# An antibody Fv against the helices of a DUF3194 protein

One glutamate on a helix of the target is met by both chains of the starting antibody. It lies on a mostly helical surface of the DUF3194 domain-containing protein from Halobacteria, among other glutamates, arginines and small residues. All structures and outcomes here are computed predictions, not laboratory measurements.

Target sequence: MPTDDEVVATASEAAEGMIFSRYKRSAVRDLDITVGFEDGILDIDIYLNPPDDADPDPEAVVEEAIQAAESAVDELFADE

Starting Fv: VH: QVQLQESGPGLVKPSETLSLTCTVSGFSIDFYASHWVRQAPGKGLEWLGVILHDGDTDYNTPFTSRLTISVDTSKNQFSLKLSSVTAADTAVYYCARQLYTYFDHWGQGTLVTVSS VL: EIVLTQSPDFQSVTPKEKVTITCRASQSVGFNLHWYQQKPDQSPKLLIKHASTSASGIPSRFSGSGSGTDFTLTINSLEAEDAATYYCQQFDDLPVTFGQGTKLEIK

Predicted complex (target, then binder):
């Protein structure tokens, strides 16, 4: 059984990794990922202040990041 | 179970195109960046490039003119083509999955020999 | 391009000894420095992520430290199965780069 800290770290890593696969780290003005895991429920909230004229669209990138986090956490619980 | 498996011809003639496919299982490539890394016999690891699920790519500078990475998300596969190969391209080729900034899972590798 | 330089290139070591391998980055990578173990004829295996965090299933004798430009992988009380080549890797900025490798042999 993964710990709550492992779940939060995994979610944060997966989300951040996806964002920085799209944008250079130096070009992102601000990134804040808040992850909660309580009673088996993952809650992830992402604030992204993207580069000017961001491509791909920042809202799509945030959705990708959330999906990556959810997938990585699902794997963590399936791993035995 | 997360798995990546490289496949393709093990022998390629000089000046021709090296072509490999990585088939993944236990996860969806929609949610992870997919990488190719190679290792010449007795040498270190060399990063080739990355592809995202929508086809967005970045290639290591020496390979930008010869390398194409592509993805087929419906098959959970991504591929590598390296054109105009020479003996210097003889290597074990690995596919790898990115989590954050590290590679948490690797394929077993496939040796490709460039020889007449 | 961020160049990673490992030291030593090669070391012959006796079981139960402490081994230290270093990795120096040509510019700061913060904590985005990771370590892999590769045994002969095998694919690389993640050992340490984020400079100091052990990957799942890695024996406690492996530890990492450092930040910025100077990083260390330490093996406390080396075992025979640790004979392998060790690589550091960064992805603070593209292209992804690896150190040249450190080969450890037993005895």

Numbering is sequential along each chain and follows no antibody scheme. Each mutant is made from, and compared with, the working design, meaning the best so far.

## 1. Light-chain asparagine 32 to aspartate

Given this CDR-L1 mutation, the model expects essentially unaltered binding, so asparagine stays. The amide only grazes target Arg25, whereas aspartate forms a salt bridge with it. Heavy-chain Tyr100 gains a hydrogen bond to the same arginine, and heavy-chain His53 stops packing against target Glu64. The new charge pair may only just repay the cost of shedding water.

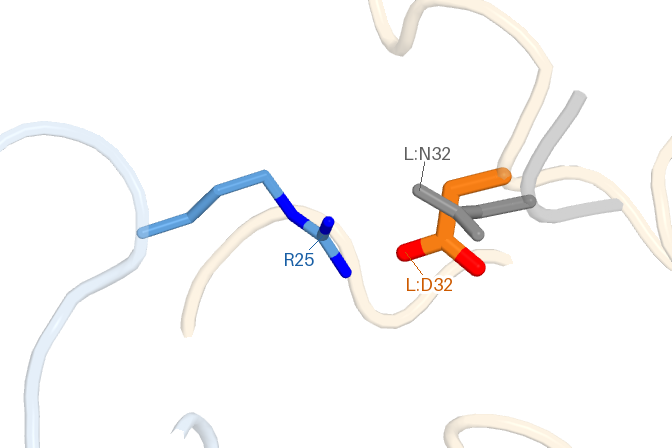
Light-chain asparagine 32 to aspartate beside target Arg25, with the old side chain gray, the new one orange and the target blue. Only one of the repeated predictions is pictured each time, with dashes for its possible hydrogen bonds; some don't hold up in repeat predictions, and the text doesn't count them.

## 2. Heavy-chain tyrosine 100 to serine

Predicted binding strength for this CDR-H3 mutant is higher, and it becomes the working design. Like tyrosine, serine rests against target Glu13 and hydrogen-bonds to target Glu16, but it adds a backbone-to-backbone hydrogen bond with Glu13. Heavy-chain Gln98 also gains a bond to the backbone of target Gly17. The small, unbranched side chain probably lets the loop settle against the helix.

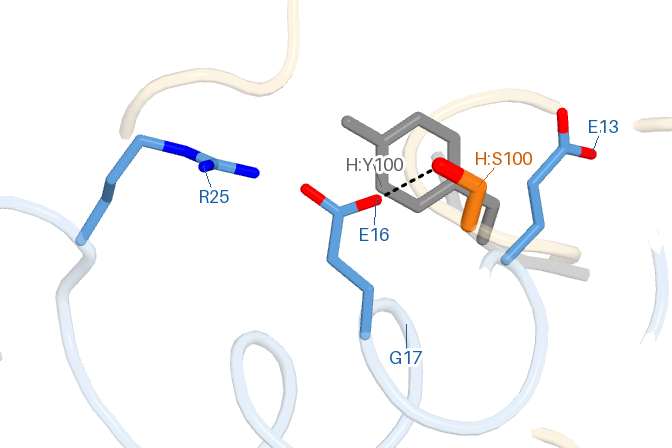
Heavy-chain tyrosine 100 to serine, with target Glu13, Glu16, Gly17 and Arg25.

## 3. Heavy-chain phenylalanine 31 to glutamine and arginine 97 to alanine

In this mutant, modelled recognition of the target is far poorer, and neither mutation is kept. In the working design, the CDR-H1 phenylalanine covers target Gln67, Ala68 and Ser71, while the CDR-H3 arginine pairs with target Glu75. The mutant cannot be placed reliably on the target, so there are no new contacts to interpret, and either loss could be responsible.

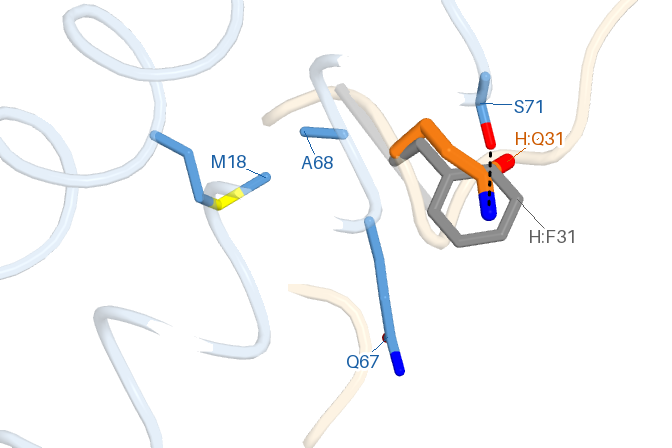
Heavy-chain phenylalanine 31 to glutamine, with target Met18, Gln67, Ala68 and Ser71.

## 4. Heavy-chain aspartate 30 to alanine

This CDR-H1 mutant shows roughly unchanged predicted binding and is not carried forward. Aspartate merely brushes target Met18, and alanine makes no lasting contact, which suggests a peripheral position.

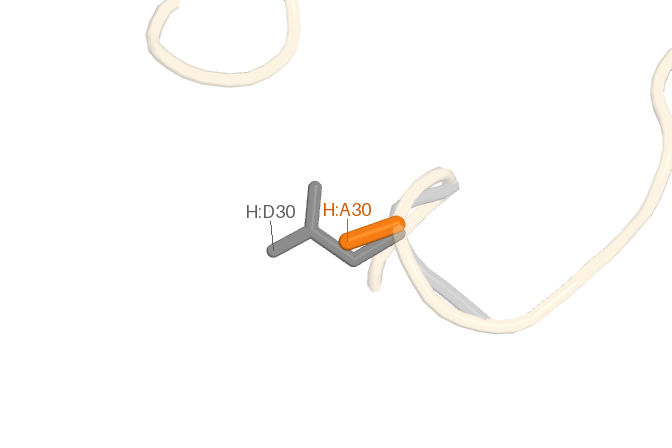
Heavy-chain aspartate 30 to alanine, with no target residue near enough to draw.

## 5. Heavy-chain leucine 99 to tryptophan

With this CDR-H3 mutation, interaction is expected to be strongly disfavoured, so leucine stays. Leucine sits against target Ala14. Tryptophan instead reaches target Thr10 and Ala72, and the backbone bond between heavy-chain Ser100 and target Glu13 disappears. The indole is probably too bulky to fit without disturbing the loop.

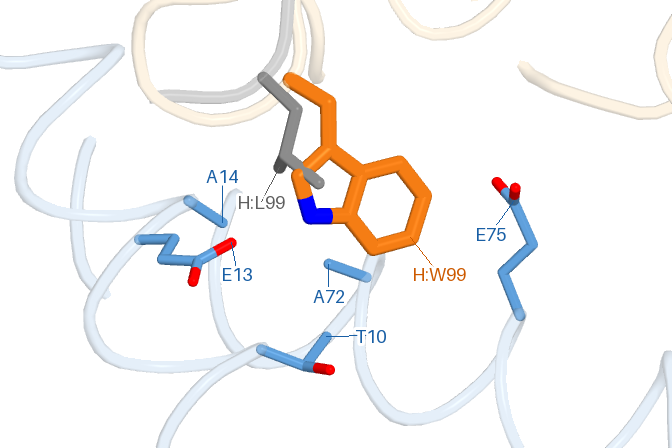
Heavy-chain leucine 99 to tryptophan, with target Thr10, Glu13, Ala14, Ala72 and Glu75.

## 6. Heavy-chain tyrosine 32 to phenylalanine and aspartate 56 to glycine

Given these mutations, the model expects diminished binding, and the pair is set aside. In CDR-H1, removing the hydroxyl trades a hydrogen bond to target Glu75 for packing against target Ser71 and Ala72. In CDR-H2, glycine gives up a salt bridge with target Arg22.

Heavy-chain Ser100 also loses its backbone bond to target Glu13. New contacts from heavy-chain Leu52 to target Met18 and from light-chain Leu94 to target Lys24 apparently do not compensate. This mutant alone cannot separate the two mutations.

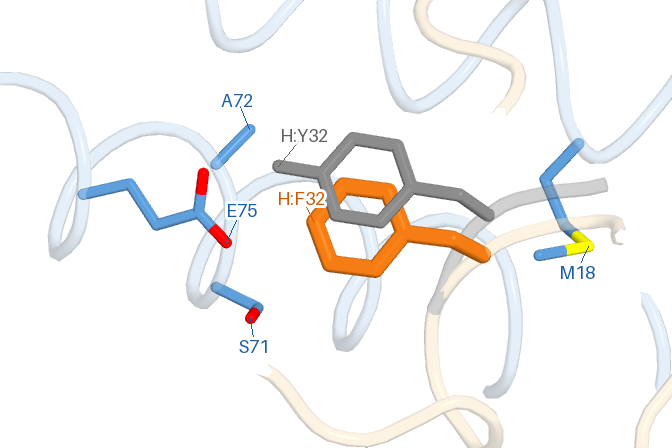
Heavy-chain tyrosine 32 to phenylalanine, with target Met18, Ser71, Ala72 and Glu75.

## 7. Light-chain aspartate 92 to tyrosine

Computed binding strength for this CDR-L3 mutant seems level with the working design, which stands. A salt bridge with target Arg25 gives way to packing and a backbone hydrogen bond with that residue. Other contacts rearrange, with heavy-chain Leu99 moving from target Ala14 to Ala72. Gains and losses appear to cancel.

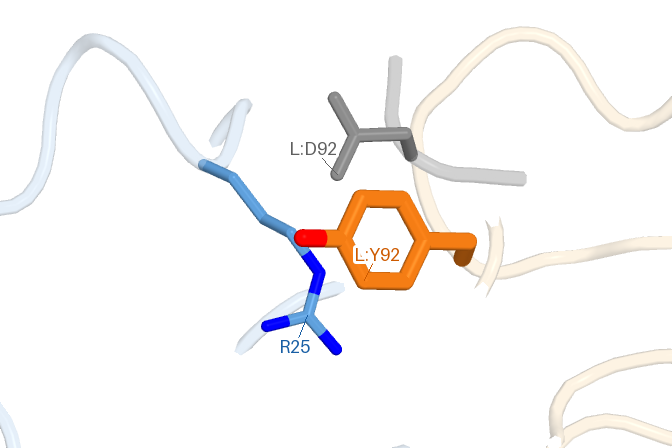
Light-chain aspartate 92 to tyrosine, with target Arg25.

## 8. Heavy-chain threonine 101 to leucine

In this CDR-H3 mutant, predicted recognition improves, and leucine joins the working design. Threonine hardly reaches target Arg25, whereas leucine lies against it, although light-chain His50 stops packing against target Glu13. Arginine has a hydrocarbon stem beneath its charged tip, which plausibly suits a longer aliphatic partner.

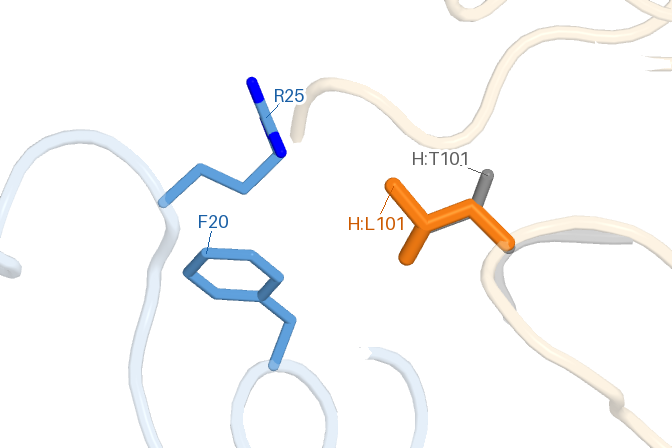
Heavy-chain threonine 101 to leucine, with target Phe20 and Arg25.

## 9. Heavy-chain phenylalanine 31 to leucine and glutamine 98 to serine

This mutant shows much poorer predicted binding and is dropped. Leucine only skims the helix that the ring covers, and serine, in CDR-H3, loses glutamine's hydrogen bond to target Ser21. The Fv shifts, breaking CDR-H3 contacts with target Glu13 and Arg25. Both smaller side chains may lack the reach to hold it in place, but their effects are not separated.

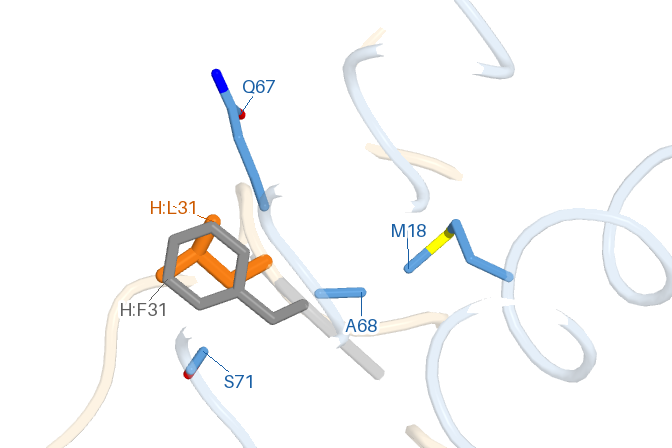
Heavy-chain phenylalanine 31 to leucine, with target Met18, Gln67, Ala68 and Ser71.

## 10. Heavy-chain leucine 101 to phenylalanine

With this mutation, interaction is predicted to be disfavoured, and leucine remains. The ring leaves target Arg25 for target Glu16, Gly17 and Phe20. Meanwhile, target Glu13 loses its backbone bond with heavy-chain Ser100 and its packing with heavy-chain Tyr102. Accommodating the ring seems to cost the neighbouring residues their fit.

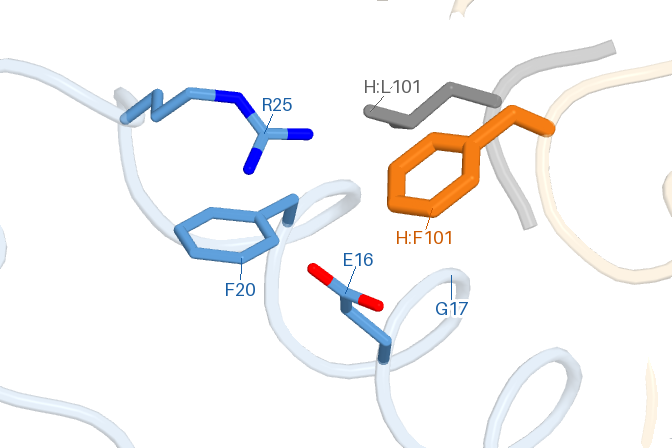
Heavy-chain leucine 101 to phenylalanine, with target Glu16, Gly17, Phe20 and Arg25.

## 11. Heavy-chain aspartate 54 to arginine

Given this CDR-H2 charge reversal, the model expects greatly diminished binding, so aspartate stays. Its salt bridge with target Arg22 is replaced by a glancing contact with target Pro56. The Fv moves, and heavy-chain His53 loses its hydrogen bond to target Glu64. Repulsion between the arginines is a likely contributor.

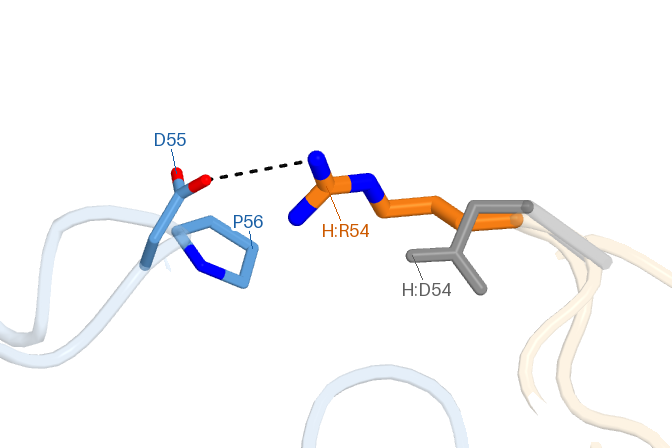
Heavy-chain aspartate 54 to arginine, with the old binder laid onto the new pose near target Asp55 and Pro56.

## 12. Heavy-chain tyrosine 32 to phenylalanine and threonine 57 to serine

Predicted binding strength is higher for this mutant, and both mutations enter the working design. Phenylalanine again exchanges the hydrogen bond to target Glu75 for packing against target Ser71 and Ala72, small residues that leave room for a ring. Heavy-chain position 57, in CDR-H2, makes no stable contact before or after.

The contacts point toward phenylalanine, but neither mutation is tested alone. Comparison with mutant 6 suggests that the glycine is the liability there.

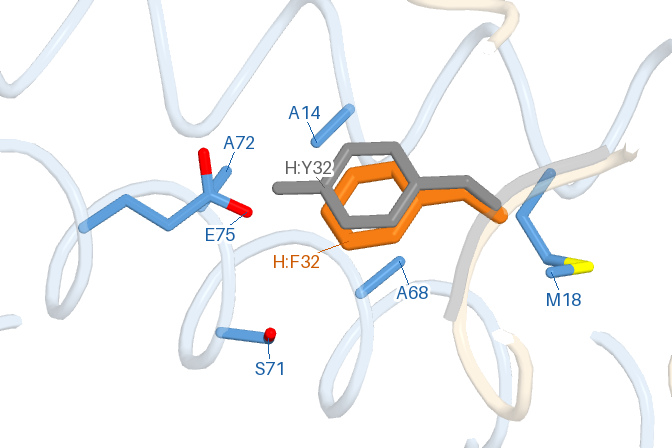
Heavy-chain tyrosine 32 to phenylalanine, with target Ala14, Met18, Ala68, Ser71, Ala72 and Glu75.

## 13. Heavy-chain serine 100 to threonine

In this mutant, modelled recognition is far poorer, and serine is retained. Threonine still hydrogen-bonds to target Glu13, but the backbone-to-backbone bond is gone, as is the bond to target Glu16. Light-chain His50 also loses its bond to target Glu13. The added methyl, branching close to the backbone, probably crowds a tight spot.

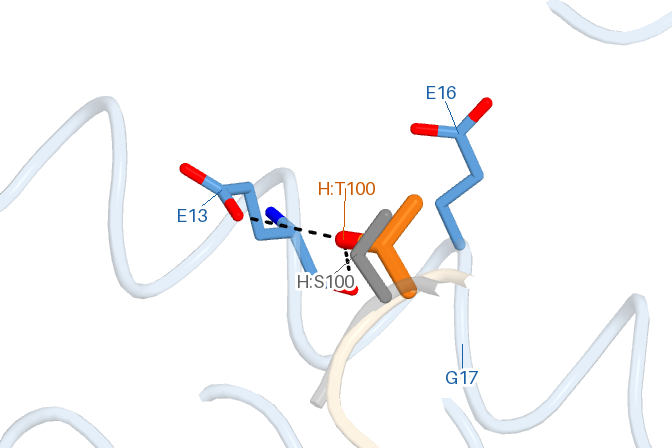
Heavy-chain serine 100 to threonine, with target Glu13, Glu16 and Gly17.

## 14. Heavy-chain arginine 97 to histidine and leucine 101 to glutamine

This mutant shows poorer computed binding and is not adopted. Histidine, shorter and mostly neutral, loses the salt bridge with target Glu75. Glutamine keeps the packing against target Arg25, hydrogen-bonds to it and also touches target Phe20. The missing charge pair is therefore the likelier cause, though it is not isolated.

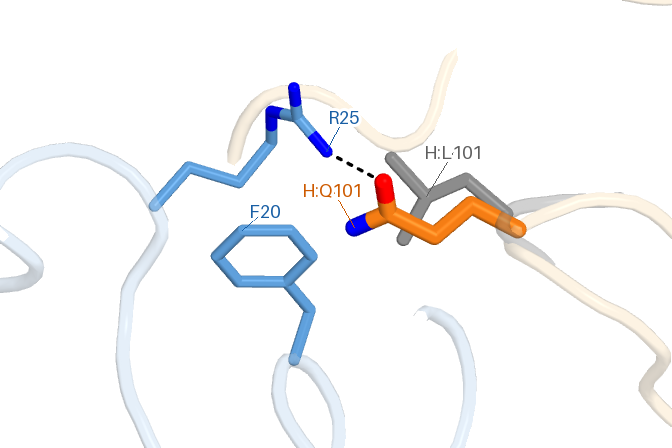
Heavy-chain leucine 101 to glutamine, with target Phe20 and Arg25.

## 15. Heavy-chain aspartate 56 to leucine and light-chain asparagine 32 to arginine

With these mutations, interaction is expected to be strongly disfavoured, and the working design stands. Leucine cannot keep the salt bridge with target Arg22. The new arginine presses against target Arg25, which asparagine only grazes, bringing positive charges together. Either change, or both, could explain the drop.

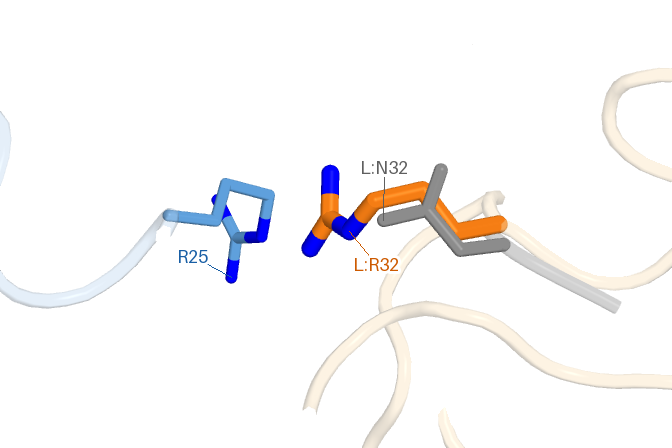
Light-chain asparagine 32 to arginine, with target Arg25.

## What this target wants from a binder

The best design overall is mutant 12, with a confidently modelled interface and far better predicted binding than the start. It carries heavy-chain tyrosine 32 to phenylalanine, threonine 57 to serine, tyrosine 100 to serine and threonine 101 to leucine.

Final Fv: VH: QVQLQESGPGLVKPSETLSLTCTVSGFSIDFFASHWVRQAPGKGLEWLGVILHDGDSDYNTPFTSRLTISVDTSKNQFSLKLSSVTAADTAVYYCARQLSLYFDHWGQGTLVTVSS VL: EIVLTQSPDFQSVTPKEKVTITCRASQSVGFNLHWYQQKPDQSPKLLIKHASTSASGIPSRFSGSGSGTDFTLTINSLEAEDAATYYCQQFDDLPVTFGQGTKLEIK

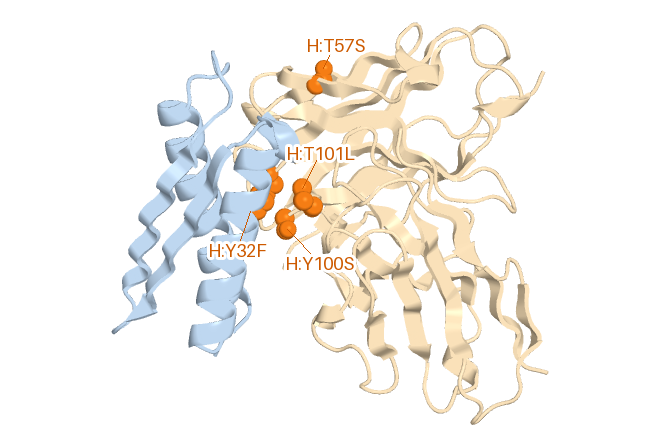
The whole final complex, with the target pale blue, the binder pale orange and side chains that differ from the start as orange spheres.

In CDR-H3, the predictions favour closely matched sizes: small heavy-chain Ser100 against target Glu13 and Glu16, flanked by aliphatic heavy-chain Leu99 on target Ala14 and heavy-chain Leu101 on target Arg25. Heavy-chain Tyr102 and light-chain Lys49 and His50 also surround target Glu13, but are untested.

They also favour complementary charges, with heavy-chain Asp54 facing target Arg22. Paired mutations give less direct support to heavy-chain Asp56 beside it, heavy-chain Arg97 opposite target Glu75, heavy-chain Gln98 reaching target Ser21, and aromatic heavy-chain Phe31 and Phe32 along the target helix from Gln67 to Ala72.

Heavy-chain position 30 and light-chain position 92 tolerate the replacements tried. The predictions argue against large rings at heavy-chain positions 99 to 101, branching at heavy-chain position 100, and positive charge near target Arg22 or, less certainly, target Arg25.